The target is the large ribosomal subunit protein bL9 from Planctomycetota.

Target sequence: MKVILRESVEKLGRRGEVVAVAGGYARNYLIPQGFAAAATKENIRRVESEKKAYLAREAKRIEECQEIAAAIEKSQVSITMKVGPDGQMFGSVTARMIADALAEDGIKLETKMVRLDDPIKDLGVFPVRVHLHPEVDATAKVWVVEEKARE

Starting binder sequence: SRRDIRRLYELARRFMEAVRRGNVREIRRYYREFLNLLARTARPSEELMRLAWEMQEIMRRLKQ

Here is the predicted structure of the unmutated complex.
């Protein structure tokens, strides 16, 4: 029996492919679950249209994330921290602090998107990965600097 | 600005001199001043960024 796949099915094919399968498998599983439809001209046309619409939405989402990634790459995010007499930083810089600093620059992110293995405990410039989408990452350059009111 | 760029290089020079003299207080002072100014500098050159990371590595070793 020929069916058009409405979703990617492991070991069978990808969305929009026409495949030949056992009739019982099609009638008792693939079609009832919405994973496939009978390979009629109408169903083929409908599945192809649905696939095109899905791919267009995914492409747009990726483009939006890439624009955000570009903004992050251009940004200079500064976080001021207090230091003690020996130059030791009081406290540490967390993923939330980085997300908040980016938000002040107009780049709104969820804290979980900021991938920081350990809080930053030193002054300096640190590359911090930001995970925007499974296919889109960016690197934020985070300046951790001393608060200016210090002697 | 061009003035800020000149000052960044001056701070880096003073940092390296302090390292040669082993003056830990001056090393820390010039590093902190350099970072503060660099953070306010729009689109620092690759040369300035490489210099910043070199100074940061020195600070890391000094801590040990």

All structures here are models, and each effect on binding comes from calculation rather than measurement.

The first candidate, A39V+A52I, is predicted to strengthen binding. In the binder's second helix, Val39 keeps alanine's backbone hydrogen bond to target Gln76 and its contact with Trp143, and also reaches Val145. In the third helix, Ile52 meets target Val125, with which alanine had no lasting contact. Both add nonpolar surface against nonpolar partners, although their contributions cannot be separated. This becomes the best design so far.

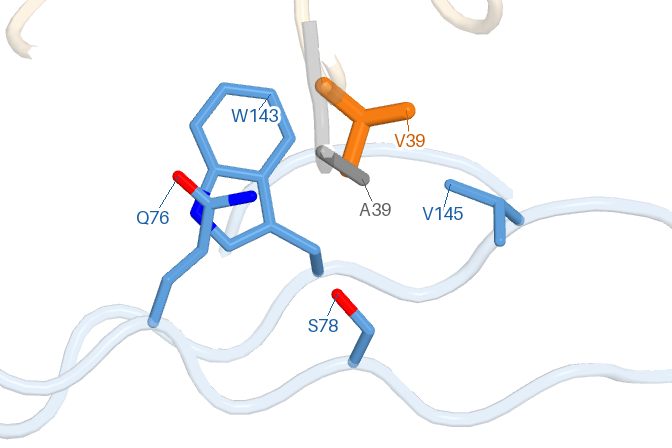
A39V beside target Gln76, Trp143 and Val145, with the old side chain in gray, the new one in orange and target residues in blue. Throughout, dashed lines are the polar contacts of just the one model drawn; the text follows the consensus of the predictions, so the two can differ.

With L38F+V39N, predicted binding is sharply reduced. Binder Leu38 and Val39 both lay against target Trp143, and the candidate yields no reliable model of the complex. A bulkier ring at 38 or a polar amide at 39 could each disturb that hydrophobic contact.

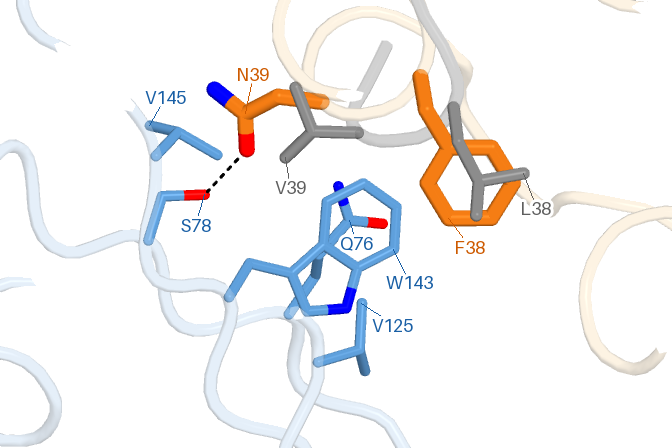
V39N and L38F near target Gln76, Trp143 and Val145.

Predicted affinity falls with N36T+I52V. Binder Asn36 grazed target Val145, Glu146 and Lys148, whereas threonine grazes only Glu146. Val52 still reaches target Val125, but binder Leu35 loses contact with Trp143. Shortening both side chains may loosen the fit, and neither change is kept.

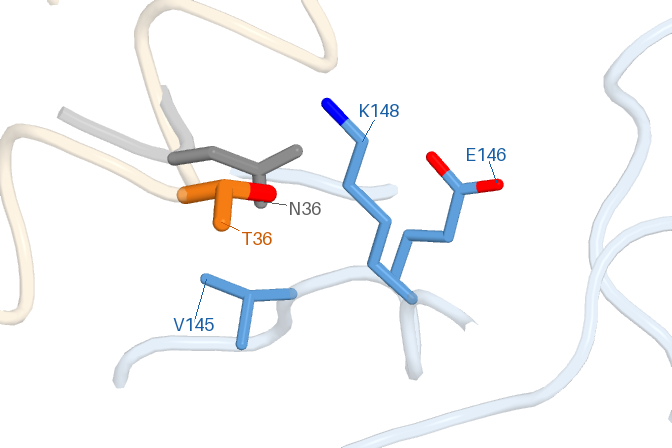
N36T beside target Val145, Glu146 and Lys148.

N36Y+T41L leaves predicted binding essentially unchanged. Tyr36 rests against target Lys148, while Leu41, in the loop after the binder's second helix, only brushes Gln76, as threonine did. These peripheral positions appear to accept larger side chains without profiting from them, and the best design so far stands.

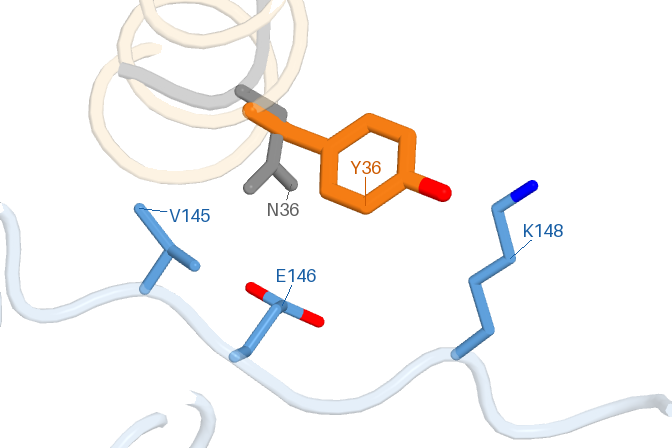
N36Y beside target Val145, Glu146 and Lys148.

T41S+Q56N is predicted to weaken binding greatly, and no dependable bound arrangement emerges. Binder Thr41 had only a marginal contact with target Gln76. Gln56, in the third helix, lay against target Gly124 and hydrogen-bonded to the backbone of Val125. Asparagine offers the same amide on an arm one carbon shorter, which may leave that backbone out of reach.

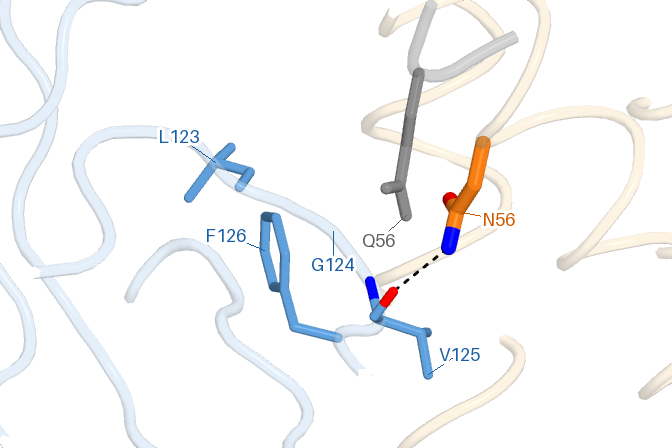
Q56N beside target Leu123, Gly124, Val125 and Phe126.

For R32Y+Q56N, predicted affinity falls steeply, again without a trustworthy complex. Arg32, in the binder's second helix, touched target Gly87 and formed a salt bridge with Glu146, which neutral tyrosine cannot do. Because Q56N recurs here, suspicion of it grows, and the cost of losing the arginine remains uncertain.

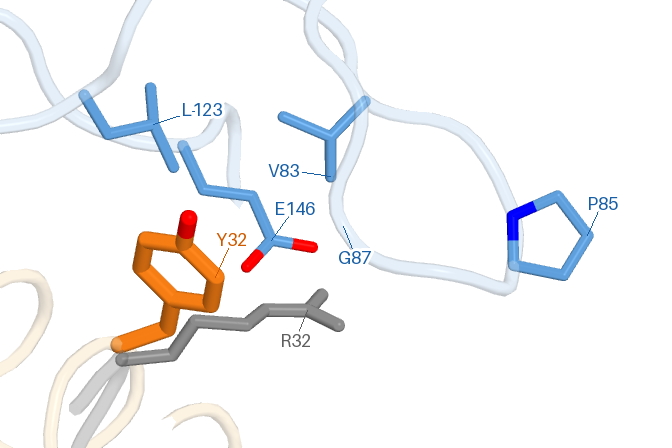
R32Y among target Val83, Gly87, Leu123 and Glu146.

The pair R32H+V39W is predicted to weaken binding. His32 contacts target Gly87 and Leu123 but gives up the salt bridge to Glu146. Trp39 spreads across target Gln76, Ser78, Trp143 and Val145, yet the backbone hydrogen bond to Gln76 disappears. The added surface apparently fails to repay the lost polar interactions.

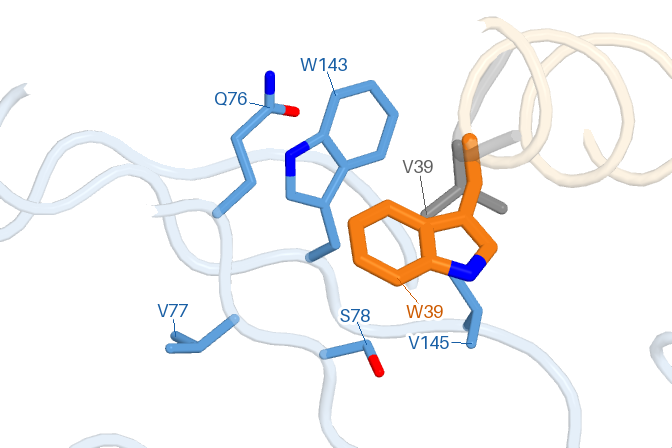
V39W beside target Gln76, Ser78, Trp143 and Val145.

Predicted binding is much reduced by L35F+N36Y, and the binder's placement becomes uncertain. Binder Leu35 sat among target Leu123, Gly124, Trp143 and Val145, while Asn36 made only glancing contacts. Since Tyr36 was tolerated alongside Leu41, the likelier cause is phenylalanine, whose rigid ring may not fit the space that leucine fills.

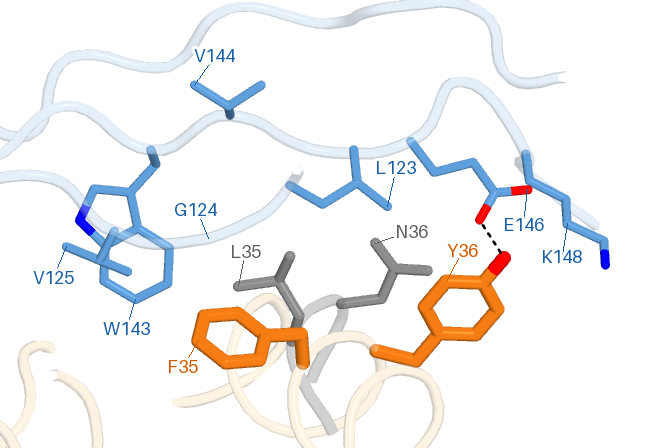
L35F and N36Y near target Leu123, Gly124, Trp143, Glu146 and Lys148.

Q56W+K63R brings a large fall in predicted affinity. Trp56 lies against target Phe126, losing glutamine's contact with Gly124 and its hydrogen bond to the Val125 backbone. Near the binder's C-terminus, Arg63 preserves lysine's salt bridge to target Asp122 and also leans against that residue. The contacts therefore point toward position 56, where an aromatic contact seems a poor substitute for the hydrogen bond.

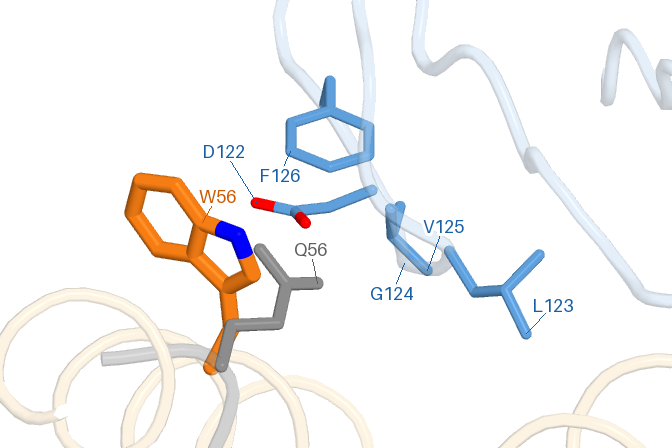
Q56W beside target Gly124, Val125 and Phe126.

L38K+P44A is predicted to weaken binding severely, leaving no credible docked structure. Binder Leu38 and the loop residue Pro44 both touched target Trp143. Lysine puts a charge where a hydrophobic side chain sat, and alanine removes proline's restraint on the loop. Either could unsettle the packing around the target's indole ring.

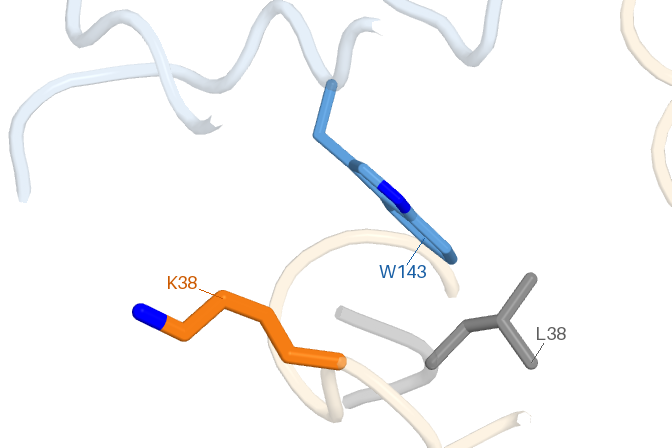
L38K beside target Trp143, with the variant overlaid on the earlier design's pose.

With N36T+V39A, predicted binding is improved. Thr36 only skims target Glu146, and the restored Ala39 keeps contact with Trp143 while losing Val145 and the backbone hydrogen bond to Gln76. Elsewhere, binder Gln56 gains a nonpolar contact with target Val125. Smaller side chains may let the helices settle differently, though the contacts do not fully explain the gain. Thr36 also appeared in a less favorable candidate, with Val39 and Val52, so any benefit probably depends on its company. The best design so far now differs from the start by N36T+A52I.

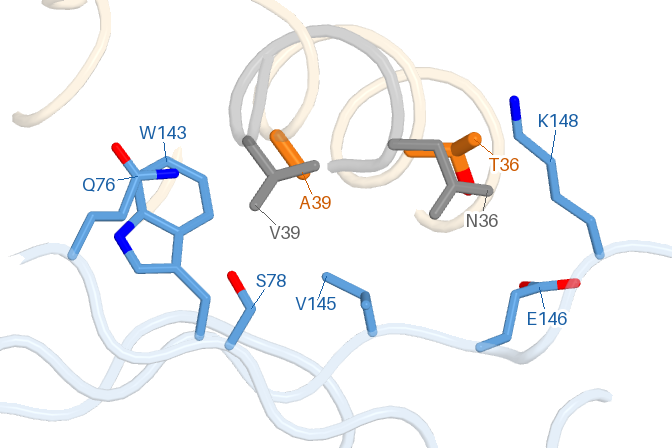
V39A and N36T near target Gln76, Trp143, Val145, Glu146 and Lys148.

Predicted affinity falls sharply with A39G+K63M, for which no convincing complex is found. Glycine removes the methyl group that lay against target Trp143 and tends to destabilize a helix. Methionine resembles lysine in length but has no charge to pair with target Asp122. Both losses are plausible causes.

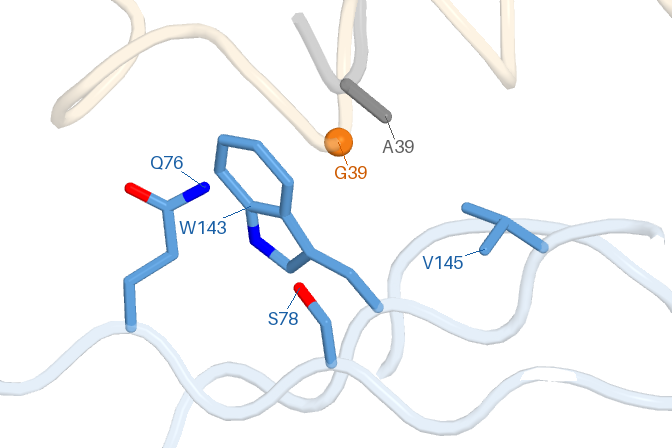
A39G beside target Gln76, Trp143 and Val145.

L35I+P44M is predicted to weaken binding substantially. Ile35 retains target Leu123 and Gly124 but no longer reaches Trp143 or Val145, while Met44 touches Trp143 as proline did. Binder Met49 also loses Trp143 and Gln56 loses Gly124, despite new contacts from Arg32 to target Val83 and from Ala39 to Val145. Isoleucine branches closer to the backbone than leucine, and that difference in shape may shift the whole fit.

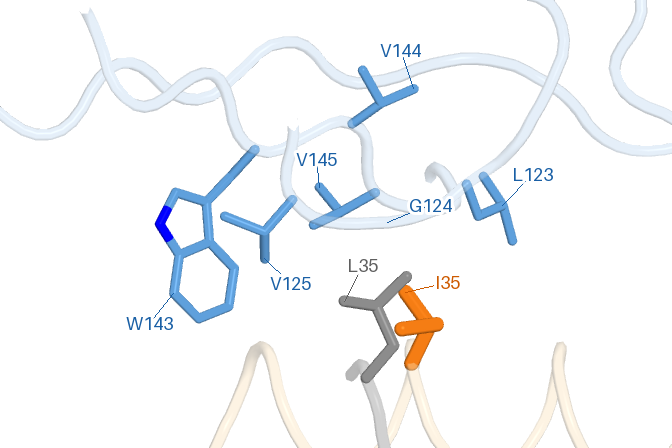
L35I among target Leu123, Gly124, Trp143 and Val145.

Under R32L+K63R, predicted binding is greatly reduced. Leu32 contacts target Leu123 in place of Gly87 and Glu146, so that salt bridge is gone, and binder Tyr31 no longer rests against Leu123. Arg63 maintains lysine's contacts with target Asp122. The missing charge at 32 is the more evident explanation, although Arg63 has now appeared in two poor candidates and cannot be cleared.

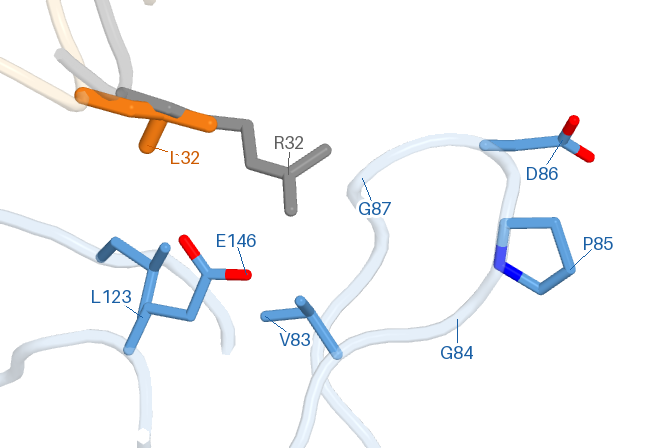
R32L among target Val83, Gly87, Leu123 and Glu146.

L38F+Q56A causes a steep fall in predicted affinity, and the model cannot place the binder with confidence. Alanine lacks both the amide that bonded to the target's Val125 backbone and the length that covered Gly124 and Val125. Phenylalanine again replaces the leucine beside target Trp143. Changes at both positions have accompanied earlier losses, so neither can be singled out.

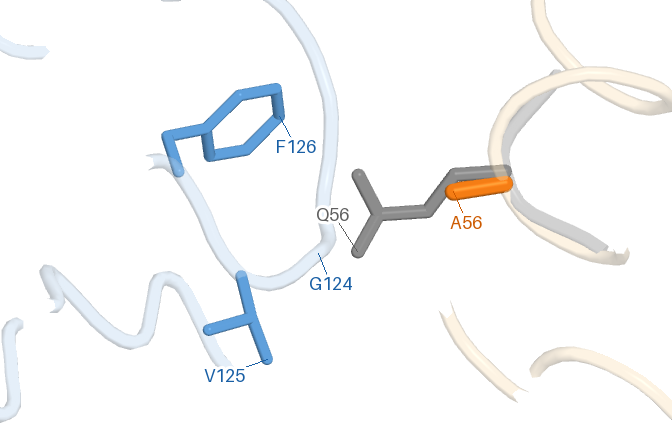
Q56A beside target Gly124, Val125 and Phe126, with the variant overlaid on the earlier design's pose.

Y31L+I52A is predicted to weaken binding drastically, with no well-defined complex. Tyr31, in the binder's second helix, lay against target Leu123 and hydrogen-bonded to its backbone, and leucine has no hydroxyl to offer such a bond. Ile52 by now only brushed target Val125, which makes the tyrosine the stronger suspect, though isoleucine may also support the binder's own fold.

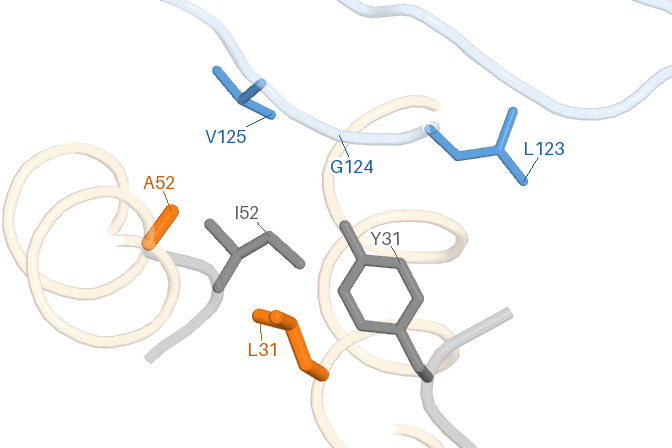
Y31L and I52A near target Leu123, Gly124 and Val125.

Predicted affinity rises with R43N+P44K, both in the loop between the binder's second and third helices. Neither arginine nor asparagine at 43 holds a lasting contact with the target. Lys44 keeps proline's contact with target Trp143 and adds a hydrogen bond to Gln76, although binder Gln56 loses its nonpolar contact with Val125. Lysine seems suited to this spot, since its hydrocarbon stem can lie against a ring while its amino group remains free to bond. An indirect contribution from Asn43 is possible, and both changes are carried forward.

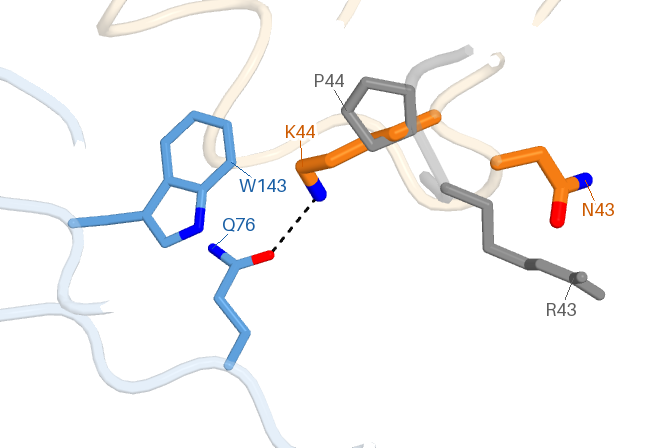
P44K and R43N near target Gln76 and Trp143.

N23D+R28K makes no appreciable difference to predicted binding. Binder loop position 23 stays clear of the target as either residue, and Lys28, in the second helix, only grazes target Asp86, as arginine did. These conservative changes seem too peripheral to matter and are not retained.

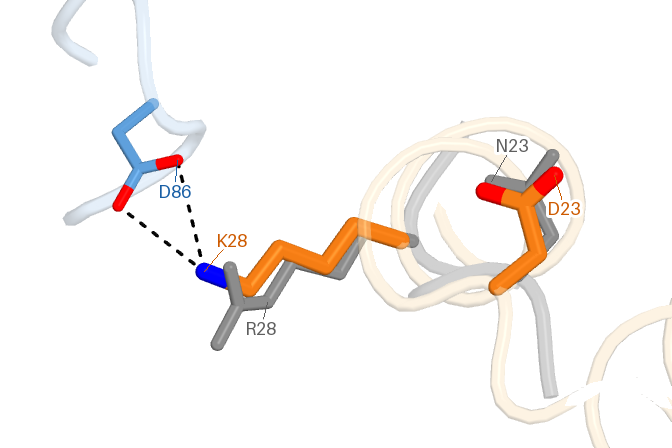
R28K and N23D, with target Asp86.

The best design overall carries N36T+R43N+P44K+A52I. Its interface is modelled with confidence, and its predicted binding is greatly improved over the start.

Final binder sequence: SRRDIRRLYELARRFMEAVRRGNVREIRRYYREFLTLLARTANKSEELMRLIWEMQEIMRRLKQ

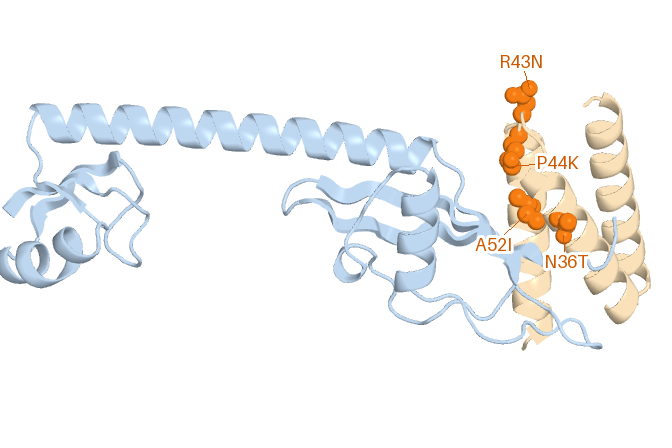
The final complex, with the target in pale blue, the binder in pale orange and side chains that differ from the start as orange spheres.

The predictions favor a binder that covers the nonpolar strand surface around target Trp143, Val145, Gly124 and Val125 with closely fitted side chains. Binder Leu35 spans the patch from Leu123 to Val145, while Leu38, Ala39 and Met49 surround Trp143 and Trp53 covers Val125. Position 39 does best with a small nonpolar residue, alanine or valine, whose backbone can bond to target Gln76. Isoleucine at 52 is present in every improved design, though its direct contact is slight. Position 36 is more permissive, with threonine ending up against target Lys148.

Around this patch, the predictions favor polar groups with the right reach and charge. Binder Tyr31 and Gln56 hydrogen-bond to the target backbone at Leu123 and Val125, Arg32 and Lys63 pair with target Glu146 and Asp122, and Lys44 links Trp143 with Gln76. Because every change was tested in a pair, the cautions are inferences: avoid reshaping the leucines at 35 and 38, putting glycine, asparagine or tryptophan at 39, removing the positive charge at 32 or 63, and replacing Tyr31 or Gln56 with residues that cannot make their backbone hydrogen bonds.